Student: The target is a bacterial NADPH-dependent FMN reductase-like domain-containing protein, with this sequence: MNIALVYYSFSGNTHSAVIFFRQALEEKTHQIQTVRLKLSREESSFFKQCRDAFLKKEAELSGCEYSLKQYDFIIFATPVWAFTITPALRSYLSKADGLKNKKVGFILTFGSGAGANKTKKELERILKDKGATVEFSLGLKGNKIKDKEYLRNEFSSLTKSYGL

The starting design is an 83-residue minibinder: GETPYEKFKRIFRRIEAEELEKIRSLPEDEYERVLKLSKEYLEDLFELMEQDDSEDITEEEIRDFLRKLLKKHFEIKIEEFNQ

Predicted starting complex, target first:
């Protein structure tokens, strides 16, 4: 399949998980395009971003492709901040095109897991409101992302279940 | 001087104490579970804030946000705990 991995990462945890998952999908002969979302101001404060996430604000993104029509499957990934998705992902989803009748999944990264379930339900609703079919969601503990066995175990069921 | 991270931690500890006092009426075991989960969340937040070098954030902005954030966090945990 042609798969897009669209994600935001601040500390590098989400990025590391996405790169591991990309490699696993490429071993299954999928064609993978990664889209790492970047804010127009790379020095953006974590505090300000976290506050903006809490207020459900959008963030200005620097140059990225919003058309998703060419992909068979879209996987989104974001850290969970202040019980919700990042402003970067919220902004991307507000402008994204080609999600109607699209199969999608998403990955949430978090520490304690506080607000992860509420974030999962929110992101499912956003994606379903755009006409997407949410096939899976995966939660990952940020302090375990350096453990490759942990990542392998968490991703193995997805590759079996969804033809990934 | 005090780094943005040190300022954030100082203000957070004060706000956390204030917000925990508001839920002190919970049964002891429920309060202890909320306290444990709050500590774990705090450690995650501090790890990420350590990378923040913004100097233009006022103490009042930090205080206002942290009060709202902790109040919401406790509400979520109390709801989950009562299921």
């Amino acid at each position: 399949m042609n798969i897009a991995l669209v994600y935001y990462s601040f500390s590098g945890n989400t990025h590391s998980a996405v790169i591991f998952f990309r490699q696993a999908l490429e071993e299954k002969t999928h064609q993978i395009q990664t889209v790492r979302l970047k804010l127009s101001r790379e020095e953006s404060s974590f505090f300000k971003q976290c506050r903006d996430a809490f207020l459900k604000k959008e963030a200005e993104l620097s140059g990225c492709e919003y058309s998703l029509k060419q992909y068979d499957f879209i996987i989104f990934a974001t850290p969970v901040w202040a019980f919700t998705i990042t402003p970067a992902l919220r902004s991307y989803l507000s402008k994204a095109d080609g999600l109607k009748n699209k199969k999608v999944g998403f990955i949430l990264t978090f520490g304690s897991g506080a607000g992860a379930n509420k974030t999962k339900k929110e992101l499912e609703r956003i994606l379903k409101d755009k006409g997407a079919t949410v096939e899976f969601s995966l939660g990952l503990k940020g302090n375990k992302i350096k453990d490759k066995e942990y990542l392998r175990n968490e991703f193995s069921s997805l590759t079996k279940s969804y033809g990934l | 001087g005090e780094t943005p991270y040190e300022k954030f931690k100082r203000i957070f500890r004060r706000i956390e104490a204030e917000e925990l006092e508001k839920i002190r009426s919970l049964p002891e075991d429920e309060y202890e579970r909320v306290l444990k989960l709050s500590k774990e969340y705090l450690e995650d937040l501090f790890e990420l804030m350590e990378q923040d070098d913004s100097e233009d954030i006022t103490e009042e902005e930090i205080r206002d946000f942290l009060r709202k954030l902790l109040k919401k966090h406790f509400e979520i945990k109390i709801e989950e705990f009562n299921q």

How does it sit on the target?

Tutor: Every structure and binding effect here comes from computer prediction, not measurement. The binder's Leu45, Leu48 and Met49, in helix 2, gather around target Phe46, while its Phe8, Met49, Ile57, Ile62 and Phe65 surround target Phe47. The loop after helix 2 makes polar contacts with target Ser45 and Lys48, and helix 3 runs across target Arg51, Phe54, Phe83 and Lys118.

Student: The first round is F46L. The binder's own Phe46, in helix 2, has no lasting contact with the target. Does this swap make a better or a worse binder?

Tutor: A better one, as predicted. Leu46 makes no lasting contact either, so the interface doesn't explain the gain. This design becomes the parent, the best so far, on which new swaps are made.

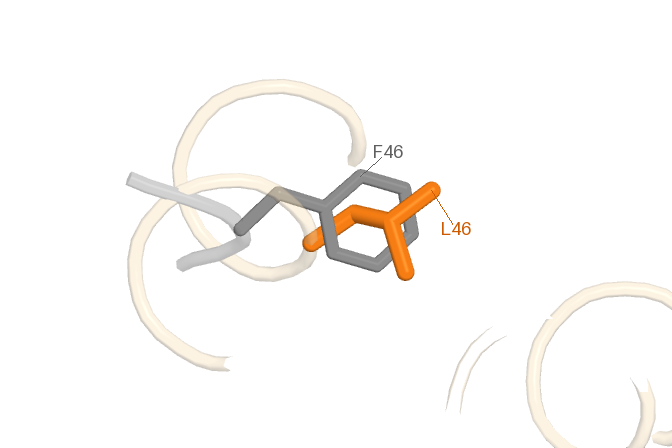
F46L, with the old side chain gray and the new one orange; target residues, blue in close-ups, are too distant to appear here. Here and below, any dashes link polar atoms that lie close in one sampled model; some don't hold up in repeat predictions, and the text doesn't count them.

Student: In L48F+L69A, Leu48 rests on target Phe46, and Leu69 in helix 3 touches target Phe54, Ala82 and Phe83. How does the variant compare with the parent?

Tutor: It is predicted to bind far worse, and has no reliable placement on the target. Phenylalanine may crowd one hydrophobic patch while alanine leaves a hollow in the other, though either could be responsible.

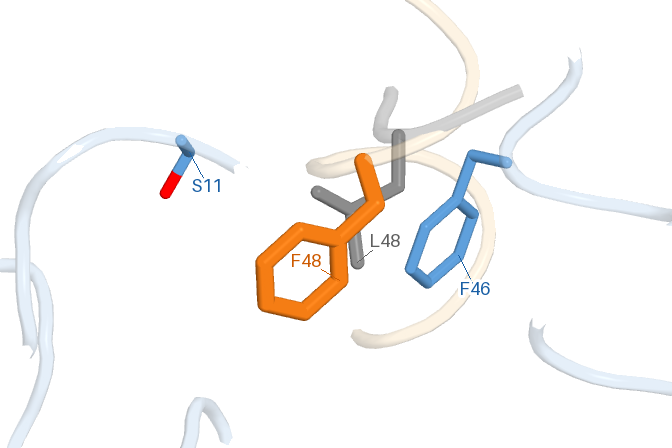
L48F beside target Ser11 and Phe46.

Student: In helix 2, Glu40 grazes target Ser112 and Asp44 hydrogen-bonds to that serine's backbone. Is binding worse or better with E40R+D44N?

Tutor: Far worse in the model, with no trustworthy bound arrangement. Removing two negative charges and adding a positive one may suit this region poorly, with target Lys141 nearby.

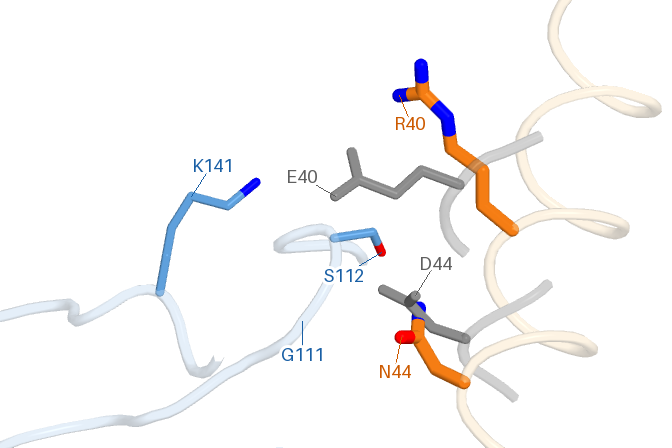
E40R+D44N laid onto the parent's pose, with target Gly111, Ser112 and Lys141.

Student: The loop's Ile57 lies against target Phe47 and Lys48. Lys72, in helix 3, lies against target Phe54 and Phe83, near the like charge of target Lys118. Does I57Q+K72V improve or weaken the binder?

Tutor: It weakens predicted binding. Val72 keeps both aromatic contacts, but Gln57 keeps only target Phe47. Binder Asp56 loses its salt bridge to target Lys48, and binder Asp52 loses hydrogen bonds to target Ser45 and the Phe47 backbone. Instead, Asp52 leans on target Phe10 and Phe46, and binder Glu55 on target Ser45. The disturbed loop probably costs more than any relief of charge repulsion returns.

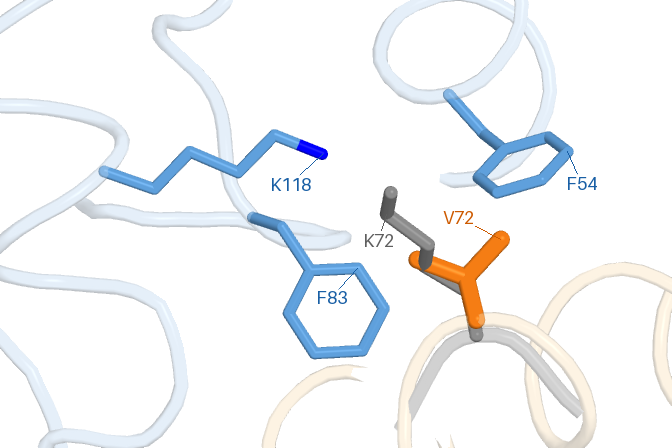
K72V with target Phe54, Phe83 and Lys118.

Student: E61Y+F65M changes helix 3, where Glu61 forms a salt bridge with target Arg51 and Phe65 contacts target Phe47, Cys50, Arg51 and Phe54. How does it compare?

Tutor: Modelled binding is far worse than the parent's, and the binder's position is uncertain. Tyrosine cannot supply the negative charge, and flexible methionine may be a poor substitute for a broad, flat ring.

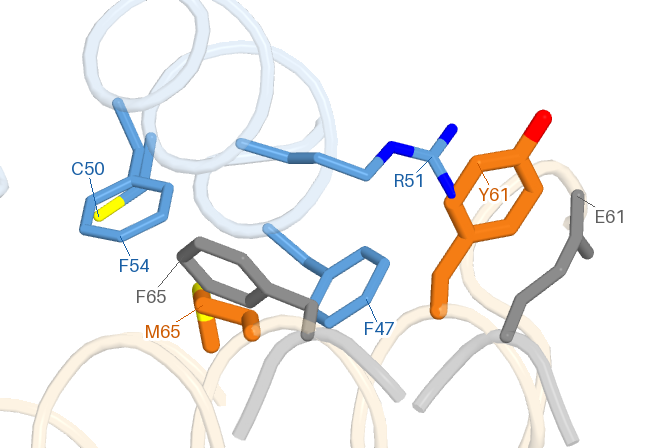
E61Y+F65M overlaid on the parent's pose, with target Phe47, Cys50, Arg51 and Phe54.

Student: The loop's Asp52 hydrogen-bonds to target Ser45 and the backbone of target Phe46 and Phe47. Lys77, in helix 3, touches target Ala114. Is binding worse or better with D52I+K77V?

Tutor: Far worse, by prediction, and no convincing complex emerges. Isoleucine's side chain cannot form hydrogen bonds, which is a plausible cause, although this round doesn't separate the two swaps.

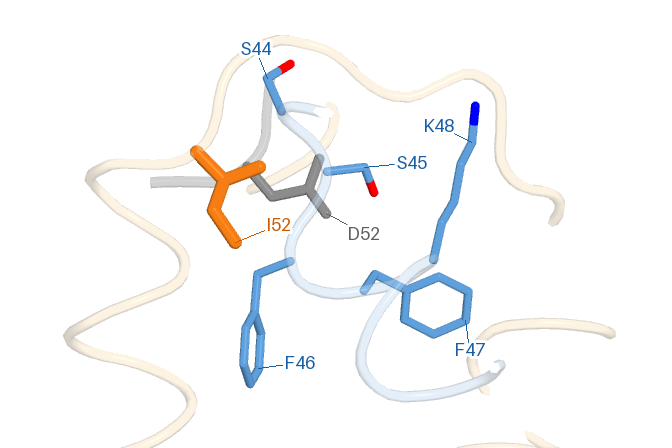
D52I placed on the parent's pose, near target Ser45, Phe46 and Phe47.

Student: Neither Pro4 in helix 1 nor Glu50 in helix 2 has a consistent target contact. Does P4L+E50K give a better or a worse binder?

Tutor: A far better one in the prediction, and it becomes the parent, with F46L retained. Neither new residue engages the target consistently, so contacts offer no explanation. Replacing proline might steady helix 1, and lysine might improve the charge balance of an acidic binder, but both are guesses.

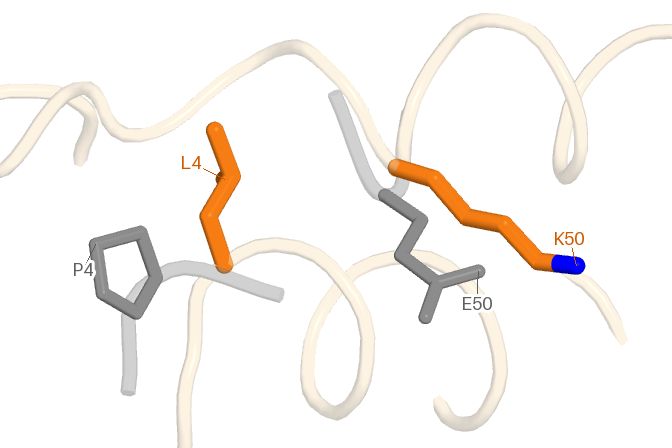
P4L+E50K, with no target residue near enough to draw.

Student: In this parent's helix 2, Tyr41 sits against target Phe83 and Ala114, and Asp44 against target Gly111 and Ser112. How does Y41Q+D44R compare?

Tutor: It is expected to bind far worse, with no dependable placement. Glutamine gives up the aromatic ring, and arginine may be too long, or unsuitably charged, for a spot so close to the target's loop.

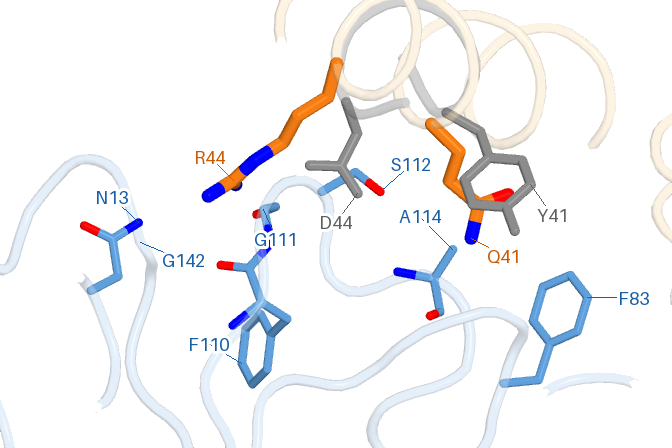
Y41Q+D44R laid onto the parent's pose, with target Phe83, Gly111, Ser112 and Ala114.

Student: D52F alone replaces the aspartate that bonds to target Ser45 and the backbone of target Phe46 and Phe47. Worse or better?

Tutor: Computed binding is far worse, and the complex is left unresolved. Here the loss belongs to one swap. Aspartate is well suited to accepting hydrogen bonds from the exposed backbone at the start of a target helix. Neither phenylalanine nor isoleucine can do that, which would fit both rounds at this position.

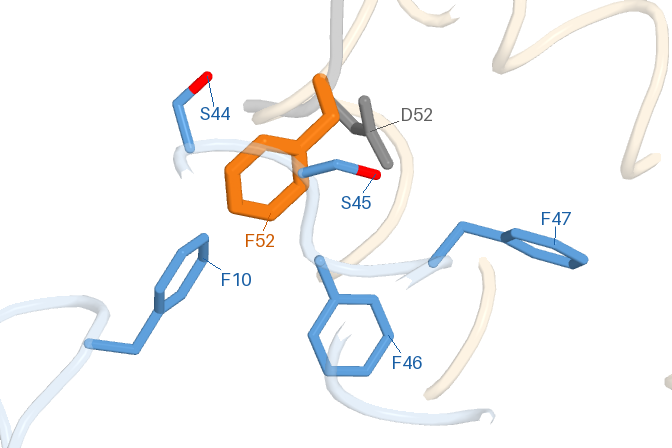
D52F overlaid on the parent's pose, with target Phe10, Ser45, Phe46 and Phe47.

Student: Phe8 in helix 1 touches target Phe47, and Leu48 touches target Phe46. Does F8Y+L48A make the binder better or worse?

Tutor: Far worse, the model predicts, with no clear way of sitting on the target. Alanine probably leaves target Phe46 poorly covered, and tyrosine may bring a hydroxyl into an oily pocket. Both larger and smaller replacements for Leu48 fare badly, suggesting a size preference, though each comes with another swap.

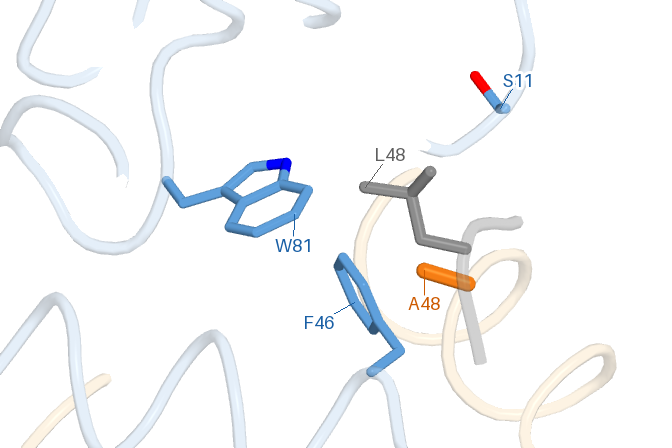
L48A with target Ser11, Phe46 and Trp81.

Student: Tyr41 contacts target Phe83 and Ala114, and Ile57 contacts target Phe47 and Lys48. Following Y41F+I57M, how does the binder compare with the parent?

Tutor: Its predicted binding is far worse, and no reliable arrangement is found. Both swaps are chemically mild, so the tyrosine's hydroxyl, the isoleucine's branched shape or both may matter beyond simple hydrophobicity.

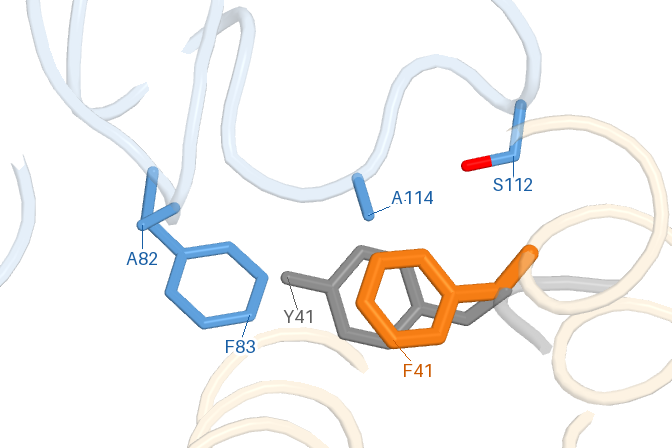
Y41F with target Ala82, Phe83, Ser112 and Ala114.

Student: Val34 in helix 2 has no stable target contact, and in this parent neither does Lys77. Is binding worse or better with V34I+K77L?

Tutor: Better, as modelled, and both swaps pass into the new parent. Neither new side chain settles against the target, but binder His73 gains a contact with target Ala114. A small adjustment of helix 3 could be responsible, driven by either swap.

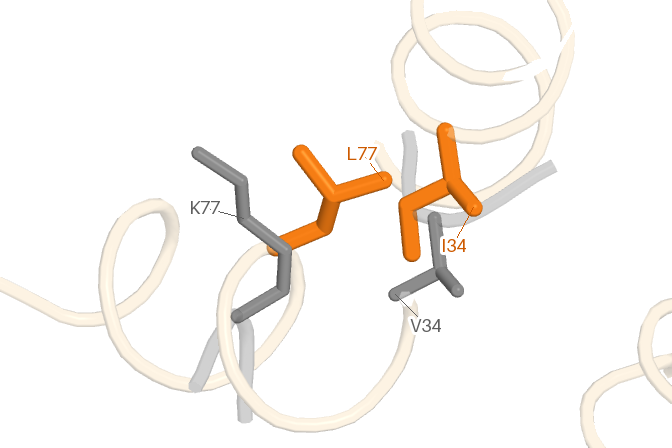
V34I+K77L, with no target residue within drawing distance.

Student: Tyr41 now rests on target Phe83, and Glu61 still pairs with target Arg51. Does Y41M+E61F yield a better or a worse binder?

Tutor: A far worse one, by prediction. Met41 still reaches target Phe83, and Phe61 lies against target Phe47 and Arg51, but the salt bridge is gone and binder Lys72 loses touch with target Phe83. Added hydrophobic contact apparently cannot make up for losing the charge pair, the tyrosine or both.

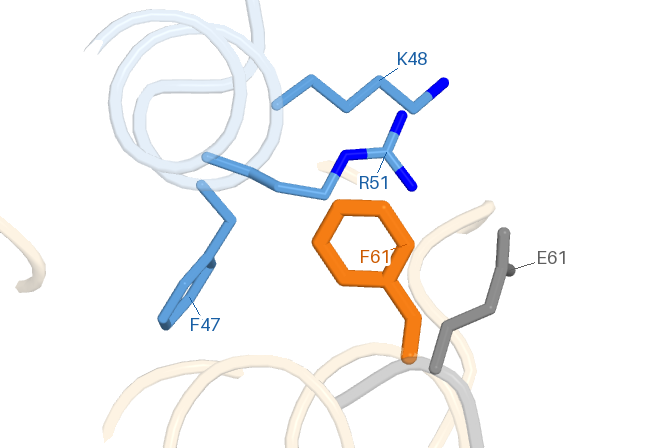
E61F with target Phe47, Lys48 and Arg51.

Student: Leu45 in helix 2 touches target Phe46, while the loop's Glu55 has no regular partner on the target. How does L45Q+E55S compare?

Tutor: It is predicted to bind comparably, so the parent stays. Gln45 still meets target Phe46 and Ser55 remains unengaged, though binder His73 loses its contact with target Ala114. Glutamine's methylene groups may provide enough of the surface that leucine offers.

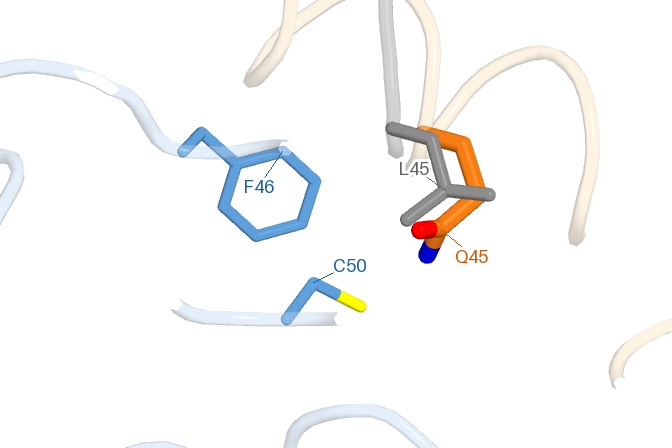
L45Q beside target Phe46 and Cys50.

Student: Y41D+Q51S replaces the tyrosine on target Phe83 and a helix 2 glutamine that just brushes target Phe10 and Ser11. Is binding worse or better?

Tutor: Far worse in the prediction. Asp41 leaves target Phe83 for target Ser112, hydrogen-bonding to its side chain and backbone, while Ser51 only skims target Phe10. The new bonds seem a poor exchange for the tyrosine's packing, although Q51S may contribute.

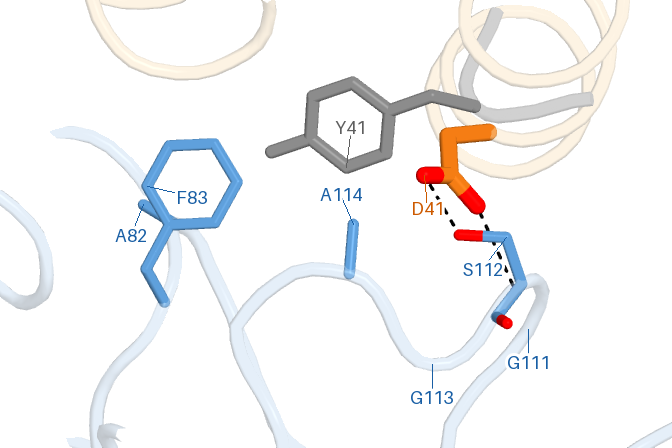
Y41D with target Phe83, Ser112 and their neighbours.

Student: Which design comes out best overall?

Tutor: The one carrying P4L+V34I+F46L+E50K+K77L. It has a confidently modelled interface and is predicted to bind far better than the start. Its sequence is: GETLYEKFKRIFRRIEAEELEKIRSLPEDEYERILKLSKEYLEDLLELMKQDDSEDITEEEIRDFLRKLLKKHFEILIEEFNQ

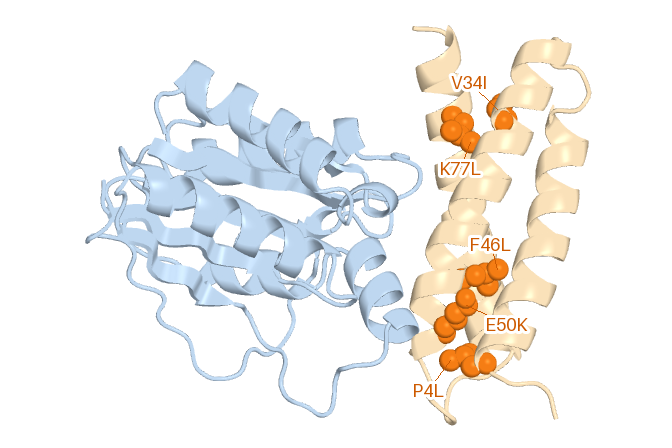
The final complex, with the target pale blue, the binder pale orange and the side chains that differ from the start as orange spheres.

Student: So what does this target want from a binder?

Tutor: The predictions favor close hydrophobic cover for four target phenylalanines. Target Phe46 takes binder Leu48 and Met49, along with position 45, where glutamine also appears acceptable. Target Phe47 takes binder Phe8, Met49, Ile57, Ile62 and Phe65, whose ring also reaches target Phe54. Binder Leu69 and Lys72 span target Phe54 and Phe83, with binder Tyr41, His73 and Ile76 also around Phe83.

They also favor specific polar partners. The clearest case is binder Asp52, bonding to target Ser45 and the adjoining backbone. Acidic side chains at binder positions 56 and 61 pair with target Lys48 and Arg51, and binder Asp44 sits by target Gly111.

They argue against a hydrophobic residue at binder position 52. With less certainty, because those swaps come in pairs, they also argue against resizing the binder's Leu48, Phe65 or Leu69, replacing its Tyr41 or Ile57, or removing the charge of its Asp44 or Glu61. Every predicted gain comes from positions without lasting target contact, so the favored approach is to preserve the contacting side chains and vary the scaffold around them.